# Designing a nanobody against RsfS

The target is the ribosomal silencing factor RsfS from Staphylococcus.

Target sequence: MQVEQILDIAIKAVESKKAEEVISLNLEGIHDMADYFVICHGSNELQVQAIGRAVKEAADKEGINVSVFEGLNEARWILLDLSGVIVHIFHKDERGYYNIEKLYRDAPMKTYEEAY

Starting nanobody, numbered sequentially along the chain: QVQLQESGGGLVQAGGSLRLSCAASGSILRFADVGWYRQAPGKEREFVAGISLLGSTNYADSVKGRFTISRDNAKNTVYLQMNSLKPEDTAVYYCAVGPALGGEPLGPDERRVHYWGQGTQVTVSS

Folding the sequences together gives this model.
């Protein structure tokens, strides 16, 4: 399965649980151990957990190896590694400490929202 | 659940050296900023050193020039090389991790720390 297909699966999974401020960063050629980051948040612990479970379930359904799945119970920062697509799911209260543009200023960034 | 394990602590004479290691369950260190903090008996926990995922570093003034933080991404491990140790360096040393999304290494503000290790004792005799 191509990494762009894995990325699409991850994006659709976080969107299925109404994750907020969804972005992706294309890290190909920038990071040796990741192809993409997907970053989003949920408004409360239950939503954060639901997003994390949805990503895991979508990956399992497609036969994608999930080598990392951490932070689910704490629901403050959930991390999943979907074969080089790294999904970060934050509680809303944690999201404001991070400046993604500064960290990966040369990485192509895409934002996601429902069409209207 | 994320688990961090420190190793390399022990008893050393003043002027000596130790190398601490931090390993994590799974691969979380590949996507984390990492720091070392220490707590002496009866004192508040204090920042020692931090390293960002991309390799930038931050040191407490009390350890600059004596301590070096480094990471080995191939081994998924972070190290603290402690040289010219003083009795004042005696403490429990904790590995700490947070998300590598801030653009700067960890520092004195512990709010970025999401997971703490169990700690390893360093004792420097005179």
């Amino acid at each position: 399965m191509q990494v762009e297909q894995i990325l699409d699966i991850a994006i659709k999974a976080v969107e299925s649980k109404k994750a907020e401020e969804v972005i992706s960063l294309n890290l190909e050629g920038i990071h040796d151990m990741a192809d993409y980051f997907v970053i989003c948040h949920g408004s409360n612990e239950l939503q954060v957990q639901a997003i994390g479970r949805a990503v895991k379930e979508a990956a399992d359904k497609e036969g994608i190896n999930v080598s990392v799945f951490e932070g689910l119970n704490e629901a403050r920062w959930i991390l999943l590694d979907l074969s080089g697509v790294i999904v970060h799911i934050f509680h809303k209260d944690e999201r404001g400490y991070y400046n993604i543009e500064k960290l990966y200023r040369d990485a192509p960034m895409k934002t996601y929202e429902e069409a209207y | 659940q994320v688990q961090l394990q420190e190793s390399g602590g022990g008893l050393v004479q003043a002027g000596g050296s130790l190398r601490l290691s931090c390993a994590a369950s799974g691969s979380i260190l590949r996507f984390a900023d990492v720091g070392w903090y220490r707590q002496a008996p009866g004192k508040e926990r204090e920042f020692v050193a931090g390293i960002s995922l991309l390799g930038s570093t931050n040191y407490a003034d009390s350890v600059k020039g004596r301590f070096t933080i480094s990471r080995d991404n191939a081994k998924n491990t972070v190290y603290l090389q402690m040289n010219s140790l003083k009795p004042e360096d005696t403490a429990v040393y904790y590995c700490a991790v947070g998300p590598a999304l801030g653009g700067e290494p960890l520092g004195p503000d512990e709010r970025r720390v999401h997971y703490w290790g169990q700690g390893t004792q360093v004792t420097v005799s005179s």

Nothing here is measured: all structures and effects on binding are computed predictions.

## 1. S27I and R112F

Introduce S27I and R112F, and predicted binding declines sharply. In the starting design, S27 in CDR1 only grazes target V68, and R112 in CDR3 grazes target Y98. With hydrophobic side chains at both positions, the binder cannot be placed reliably, so contacts cannot explain the decline. Neither replacement is kept.

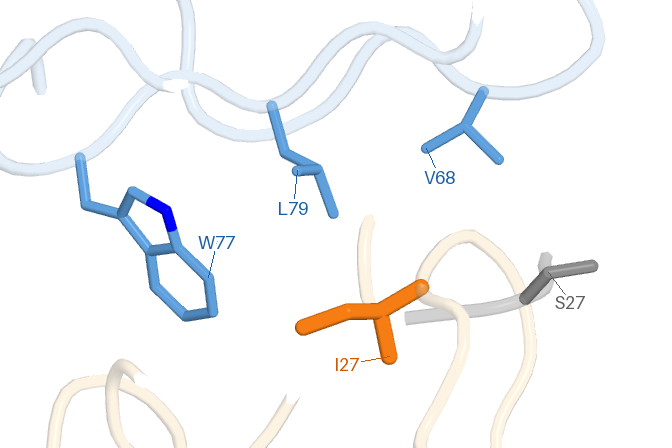
S27I, overlaid on the earlier pose, with the old side chain in gray, the new one in orange, and target V68, W77 and L79 in blue. Only one of the repeated predictions is pictured each time, with dashes for its possible hydrogen bonds; the text goes by what most predictions agree on, which may be fewer bonds.

## 2. P99V

This trial models P99V, which appears to impair binding. P99 in CDR3 rests against the target's aromatic W77, F90 and Y98, whereas the valine variant has no dependable pose. Valine is also nonpolar, so proline's ring shape or backbone restraint may be what matters. P99 stays.

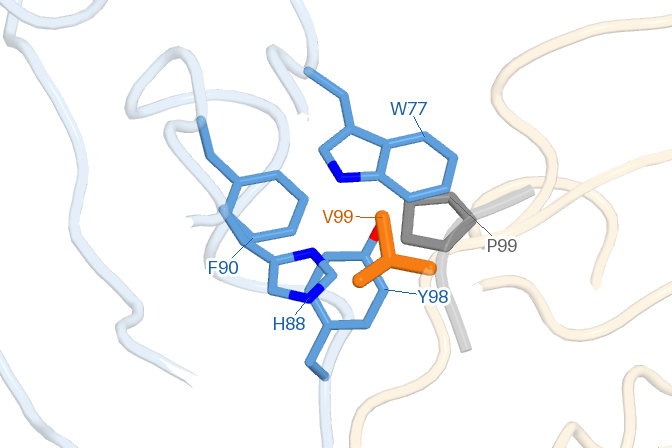
P99V beside target W77, H88, F90 and Y98.

## 3. F31Y and R112G

With F31Y and R112G introduced, predicted affinity rises. F31 in CDR1 lies against target L79 and I86. Tyrosine keeps that packing, reaches target V68 and hydrogen-bonds to target D81, which loses its salt bridge to binder R30. A hydroxyl-bearing ring plausibly suits this hydrophobic patch with an acidic edge. G112, like the arginine, only brushes target Y98. The effects cannot be separated, and both replacements enter the running best.

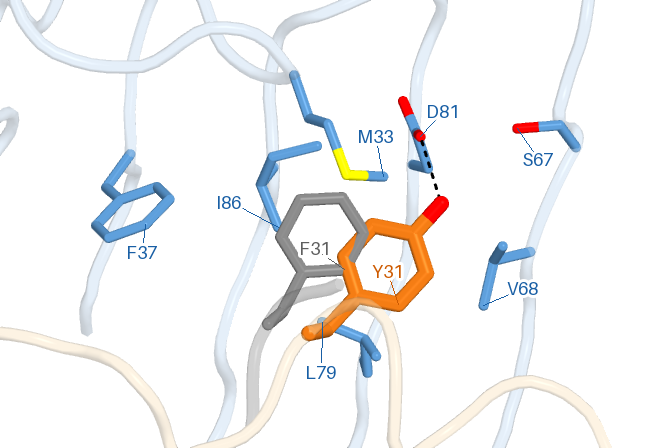
F31Y among target V68, L79, D81 and I86.

## 4. I28T

For I28T, the computed result is a loss in binding relative to the running best. I28 in CDR1 packs against target W77. Threonine gives this up, while its backbone and binder S27 hydrogen-bond to target E70. Binder Y31 also loses target V68. The polar contacts seem not to repay the lost hydrophobic packing, and I28 stays.

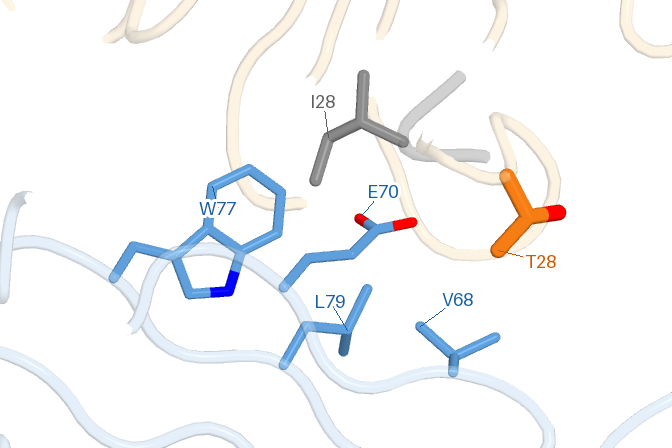
I28T near target V68, E70, W77 and L79.

## 5. L53Q

There is reason to expect that L53Q makes binding much stronger. L53 in CDR2 sits against target H31, while glutamine only skims target M33, so local contacts do not explain the gain. Elsewhere, binder L101 gains target L103, and binder Y115 meets target E74 and hydrogen-bonds to the backbone of target W77. The benefit may come from better seating of CDR3. L53Q is carried forward.

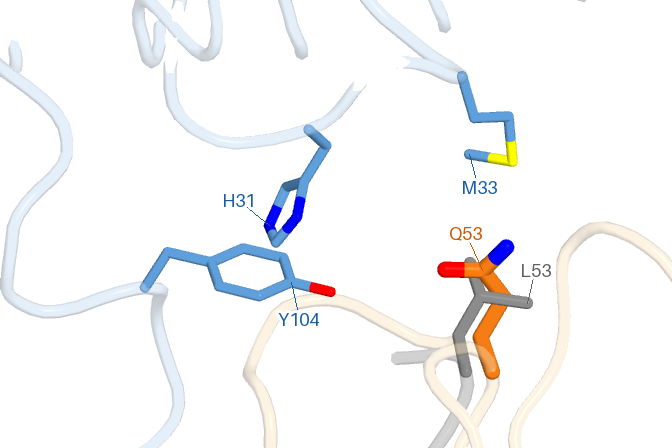
L53Q with target H31, M33 and Y104.

## 6. G102K and Y115G

The predicted effect of G102K with Y115G is strongly unfavorable. In CDR3, the backbone of G102 hydrogen-bonds to target K102 and Y104; lysine instead leans on target Y98. Y115G removes a ring that lies against target E74 and W77, leaving no lasting contact there. The binder shifts, and either loss could be responsible. Both replacements are dropped.

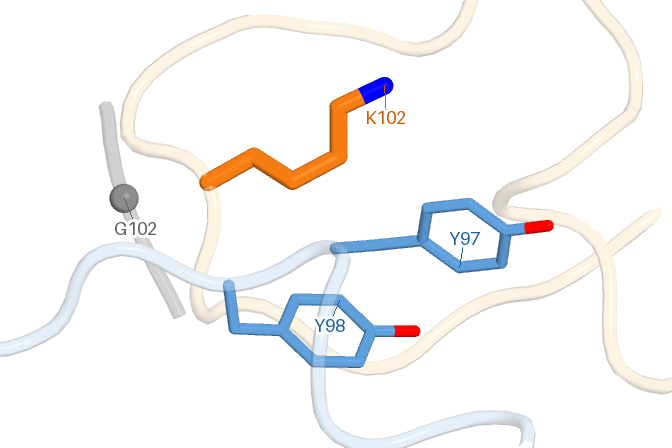
G102K near target Y97 and Y98, with the earlier binder overlaid on the new pose.

## 7. G26S and G103E

Introduce G26S and G103E, and modeled binding improves. The glycines have only marginal contact with target E70 and Y104, respectively. S26 in CDR1 now hydrogen-bonds to E70, and E103 in CDR3 packs against Y104, although close to the like charge of target D106. Binder Y31 also gains a hydrogen bond to target S67. The additions apparently outweigh any repulsion and the loss of backbone bonds from binder V2 and S27. Both replacements join the running best.

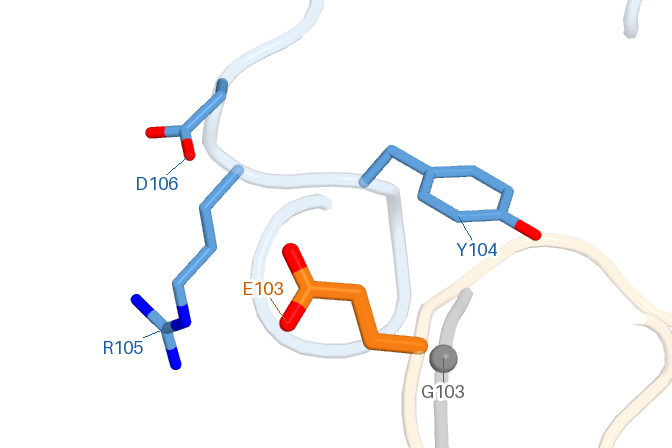
G103E beside target Y104, R105 and D106.

## 8. L101F

Modeled here is L101F, which appears to impair binding severely. L101 in CDR3 nestles among target F37, I39, H88, F90, Y98 and L103, and its backbone hydrogen-bonds to that of target Y104. Phenylalanine touches the same side chains but loses the bond, and binder E103 parts from Y104. The larger ring probably fits only by displacing the loop backbone. L101 stays.

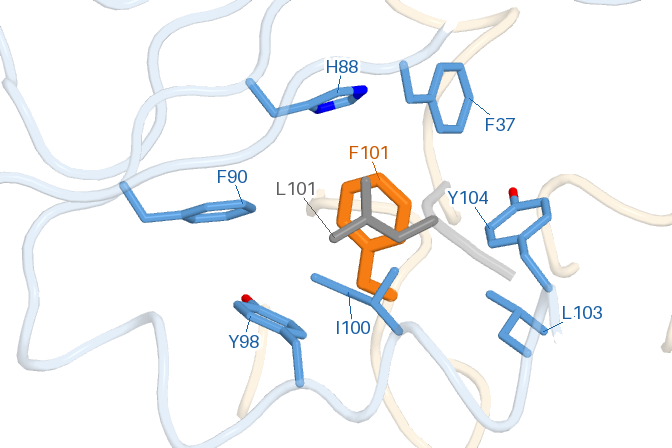
L101F among target F37, H88, F90, Y98, L103 and Y104.

## 9. G112A and H114D

With G112A and H114D introduced in CDR3, predicted affinity falls steeply. In the running best, the G112 backbone hydrogen-bonds to target Y98, and H114 contacts target W77, E94 and Y98. The variant's placement is too uncertain to read contacts from. Aspartate might repel E94, or alanine might disfavor a backbone shape open to glycine. Neither is kept.

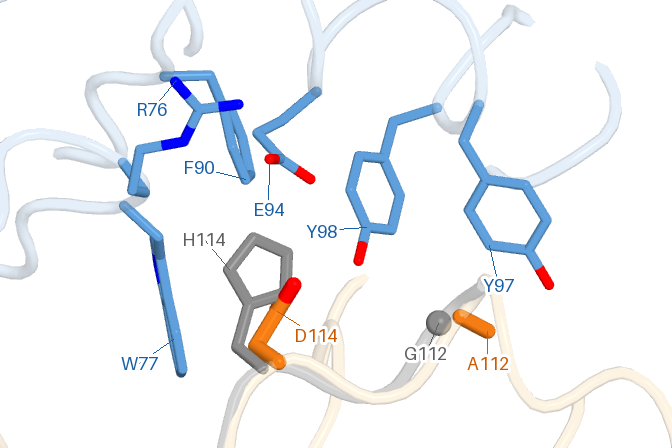
H114D and G112A, overlaid on the earlier pose, near target W77, E94, Y97 and Y98.

## 10. R30Y and Q53S

For R30Y with Q53S, the computed result is a large loss in binding against the running best. Y30 in CDR1 retains arginine's packing against target M33 and adds a backbone hydrogen bond to target H31. In CDR2, Q53 by now touches and hydrogen-bonds to target H31; the shorter serine bonds to target Y104 instead. Binder Y31 loses target S67 and V68, suggesting that the new contacts come at the expense of better ones. Both replacements are discarded.

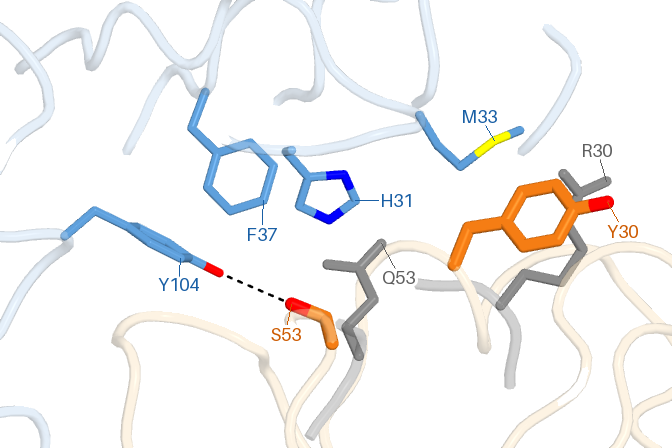
Q53S and R30Y with target H31, M33, F37 and Y104.

## 11. L54T and H114M

L54T with H114M is expected to leave binding about the same. In CDR2, the smaller threonine gives up most of leucine's contact with target H31 and Y104. Methionine keeps histidine's partners, target W77, E94 and Y98, and adds target R76 and F90. A loss and a gain may cancel, or both may matter little. The running best is unchanged.

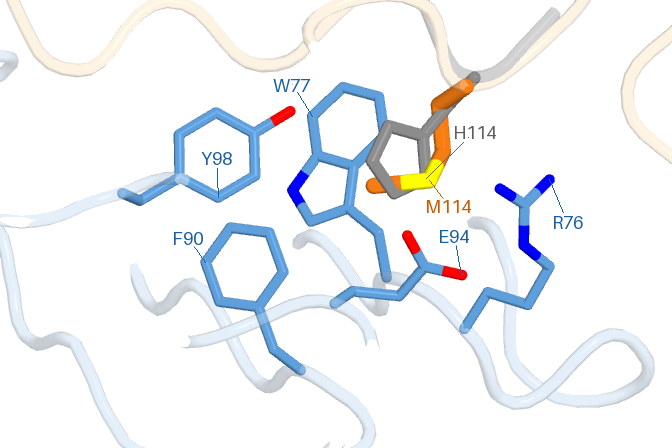
H114M among target R76, W77, F90, E94 and Y98.

## 12. A100Y

The predicted effect of A100Y on binding is strongly unfavorable. A100 in CDR3 lightly touches target F37, H88 and Y104. Tyrosine lies against target N99 instead, and the binder moves, breaking the hydrogen bonds from its Y31 to target S67 and its Q53 to target H31. The earlier pose probably lacks room for the ring. A100 stays.

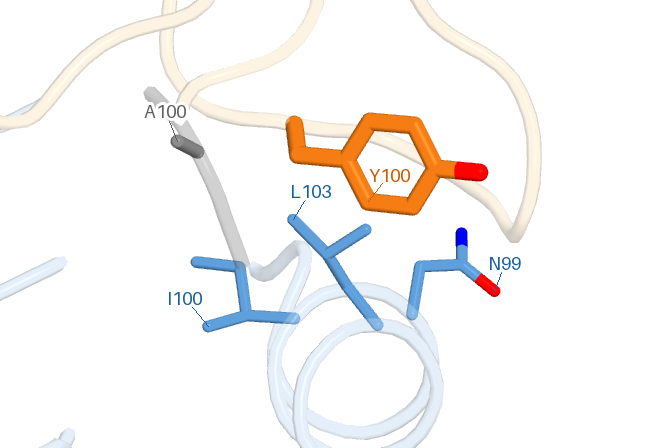
A100Y near target N99, I100 and L103, with the earlier binder overlaid on the new pose.

## 13. S26H and Q53L

Introduce S26H and Q53L, and predicted binding declines greatly. Binder H26 still touches target E70 and binder L53 still touches target H31, but neither keeps its predecessor's hydrogen bond. The backbone bond between binder G102 and target K102 also disappears. The result agrees with the preference for glutamine in trial 5, though S26H may contribute. Neither is carried forward.

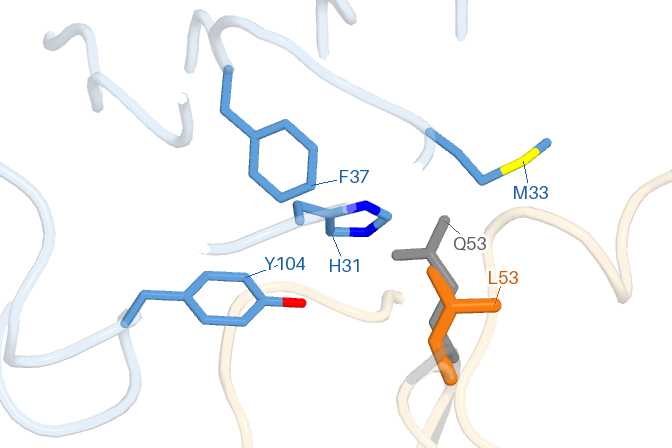
Q53L with target H31, M33, F37 and Y104.

## 14. Y31F and A100P

This trial models Y31F with A100P, and the pair appears to weaken binding greatly. Without the hydroxyl, binder F31 still packs against target L79 and I86 but loses the hydrogen bonds to target S67 and D81. Binder P100 meets target I100, the pose changes, and binder L101 loses target F37 and I39. The missing hydroxyl, a constrained CDR3 backbone or both could be the cause. The pair is dropped.

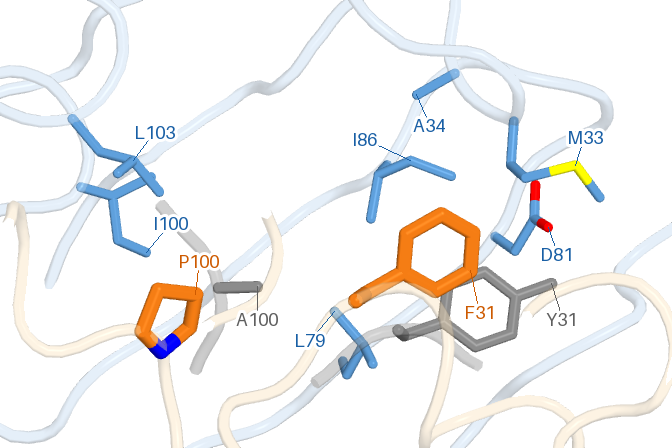
Y31F and A100P with target M33, L79, D81, I86, I100 and L103.

## 15. L54R and R111S

With L54R and R111S introduced, predicted affinity falls. R54 in CDR2 retains leucine's contacts with target H31 and Y104 and adds a hydrogen bond to the backbone of target I30. S111 in CDR3 touches target Y97, as arginine does. These contacts do not account for the decline, and neither replacement is kept.

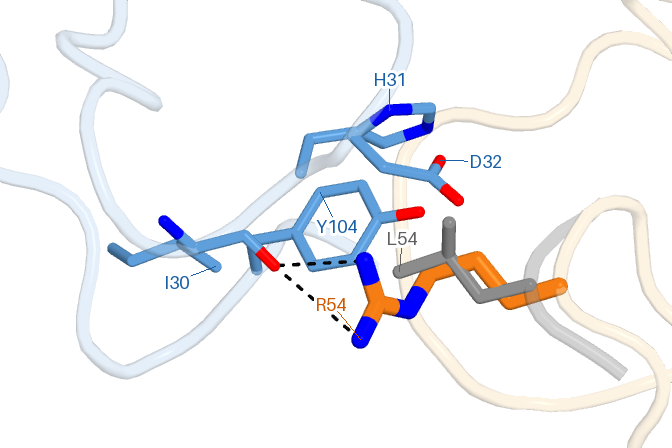
L54R beside target I30, H31, D32 and Y104.

## The resulting design and what RsfS favors

The overall best is the design from trial 7. It carries G26S, F31Y, L53Q, G103E and R112G, and is predicted to bind far better than the start.

Final sequence: QVQLQESGGGLVQAGGSLRLSCAASSSILRYADVGWYRQAPGKEREFVAGISQLGSTNYADSVKGRFTISRDNAKNTVYLQMNSLKPEDTAVYYCAVGPALGEEPLGPDERGVHYWGQGTQVTVSS

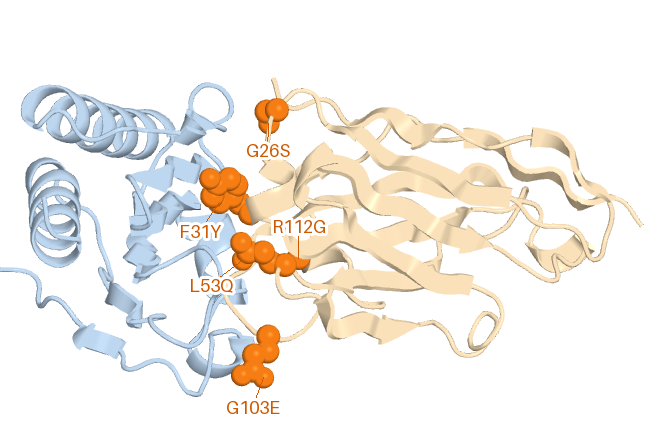
The final complex, with the target in pale blue, the binder in pale orange, and side chains that differ from the start as orange spheres.

The predictions favor a CDR3 that fits closely against the target's hydrophobic, largely aromatic surface around F37, W77, F90 and Y98. On the binder, that means proline at 99, a small residue at 100 and leucine at 101, with the backbone of 101 and 102 bonded to target Y104 and K102. Binder H114 and Y115 cover target W77, and methionine at 114 appears tolerated, at least alongside L54T.

In CDR1, the favored designs have hydrophobic isoleucine at 28 against target W77, tyrosine at 31 combining packing with hydrogen bonds to target S67 and D81, and serine at 26 bonded to target E70. In CDR2, glutamine at 53 is the only replacement with a predicted gain in isolation; the support for S26, Y31, E103 and G112 comes from pairs.

The predictions argue against aromatic bulk at binder positions 100 and 101, valine at 99 and threonine at 28. Paired trials also caution, less conclusively, against an acid at 114, lysine at 102 and removing the ring at 115. A new hydrogen bond is no assurance of better predicted binding, particularly when it costs established packing.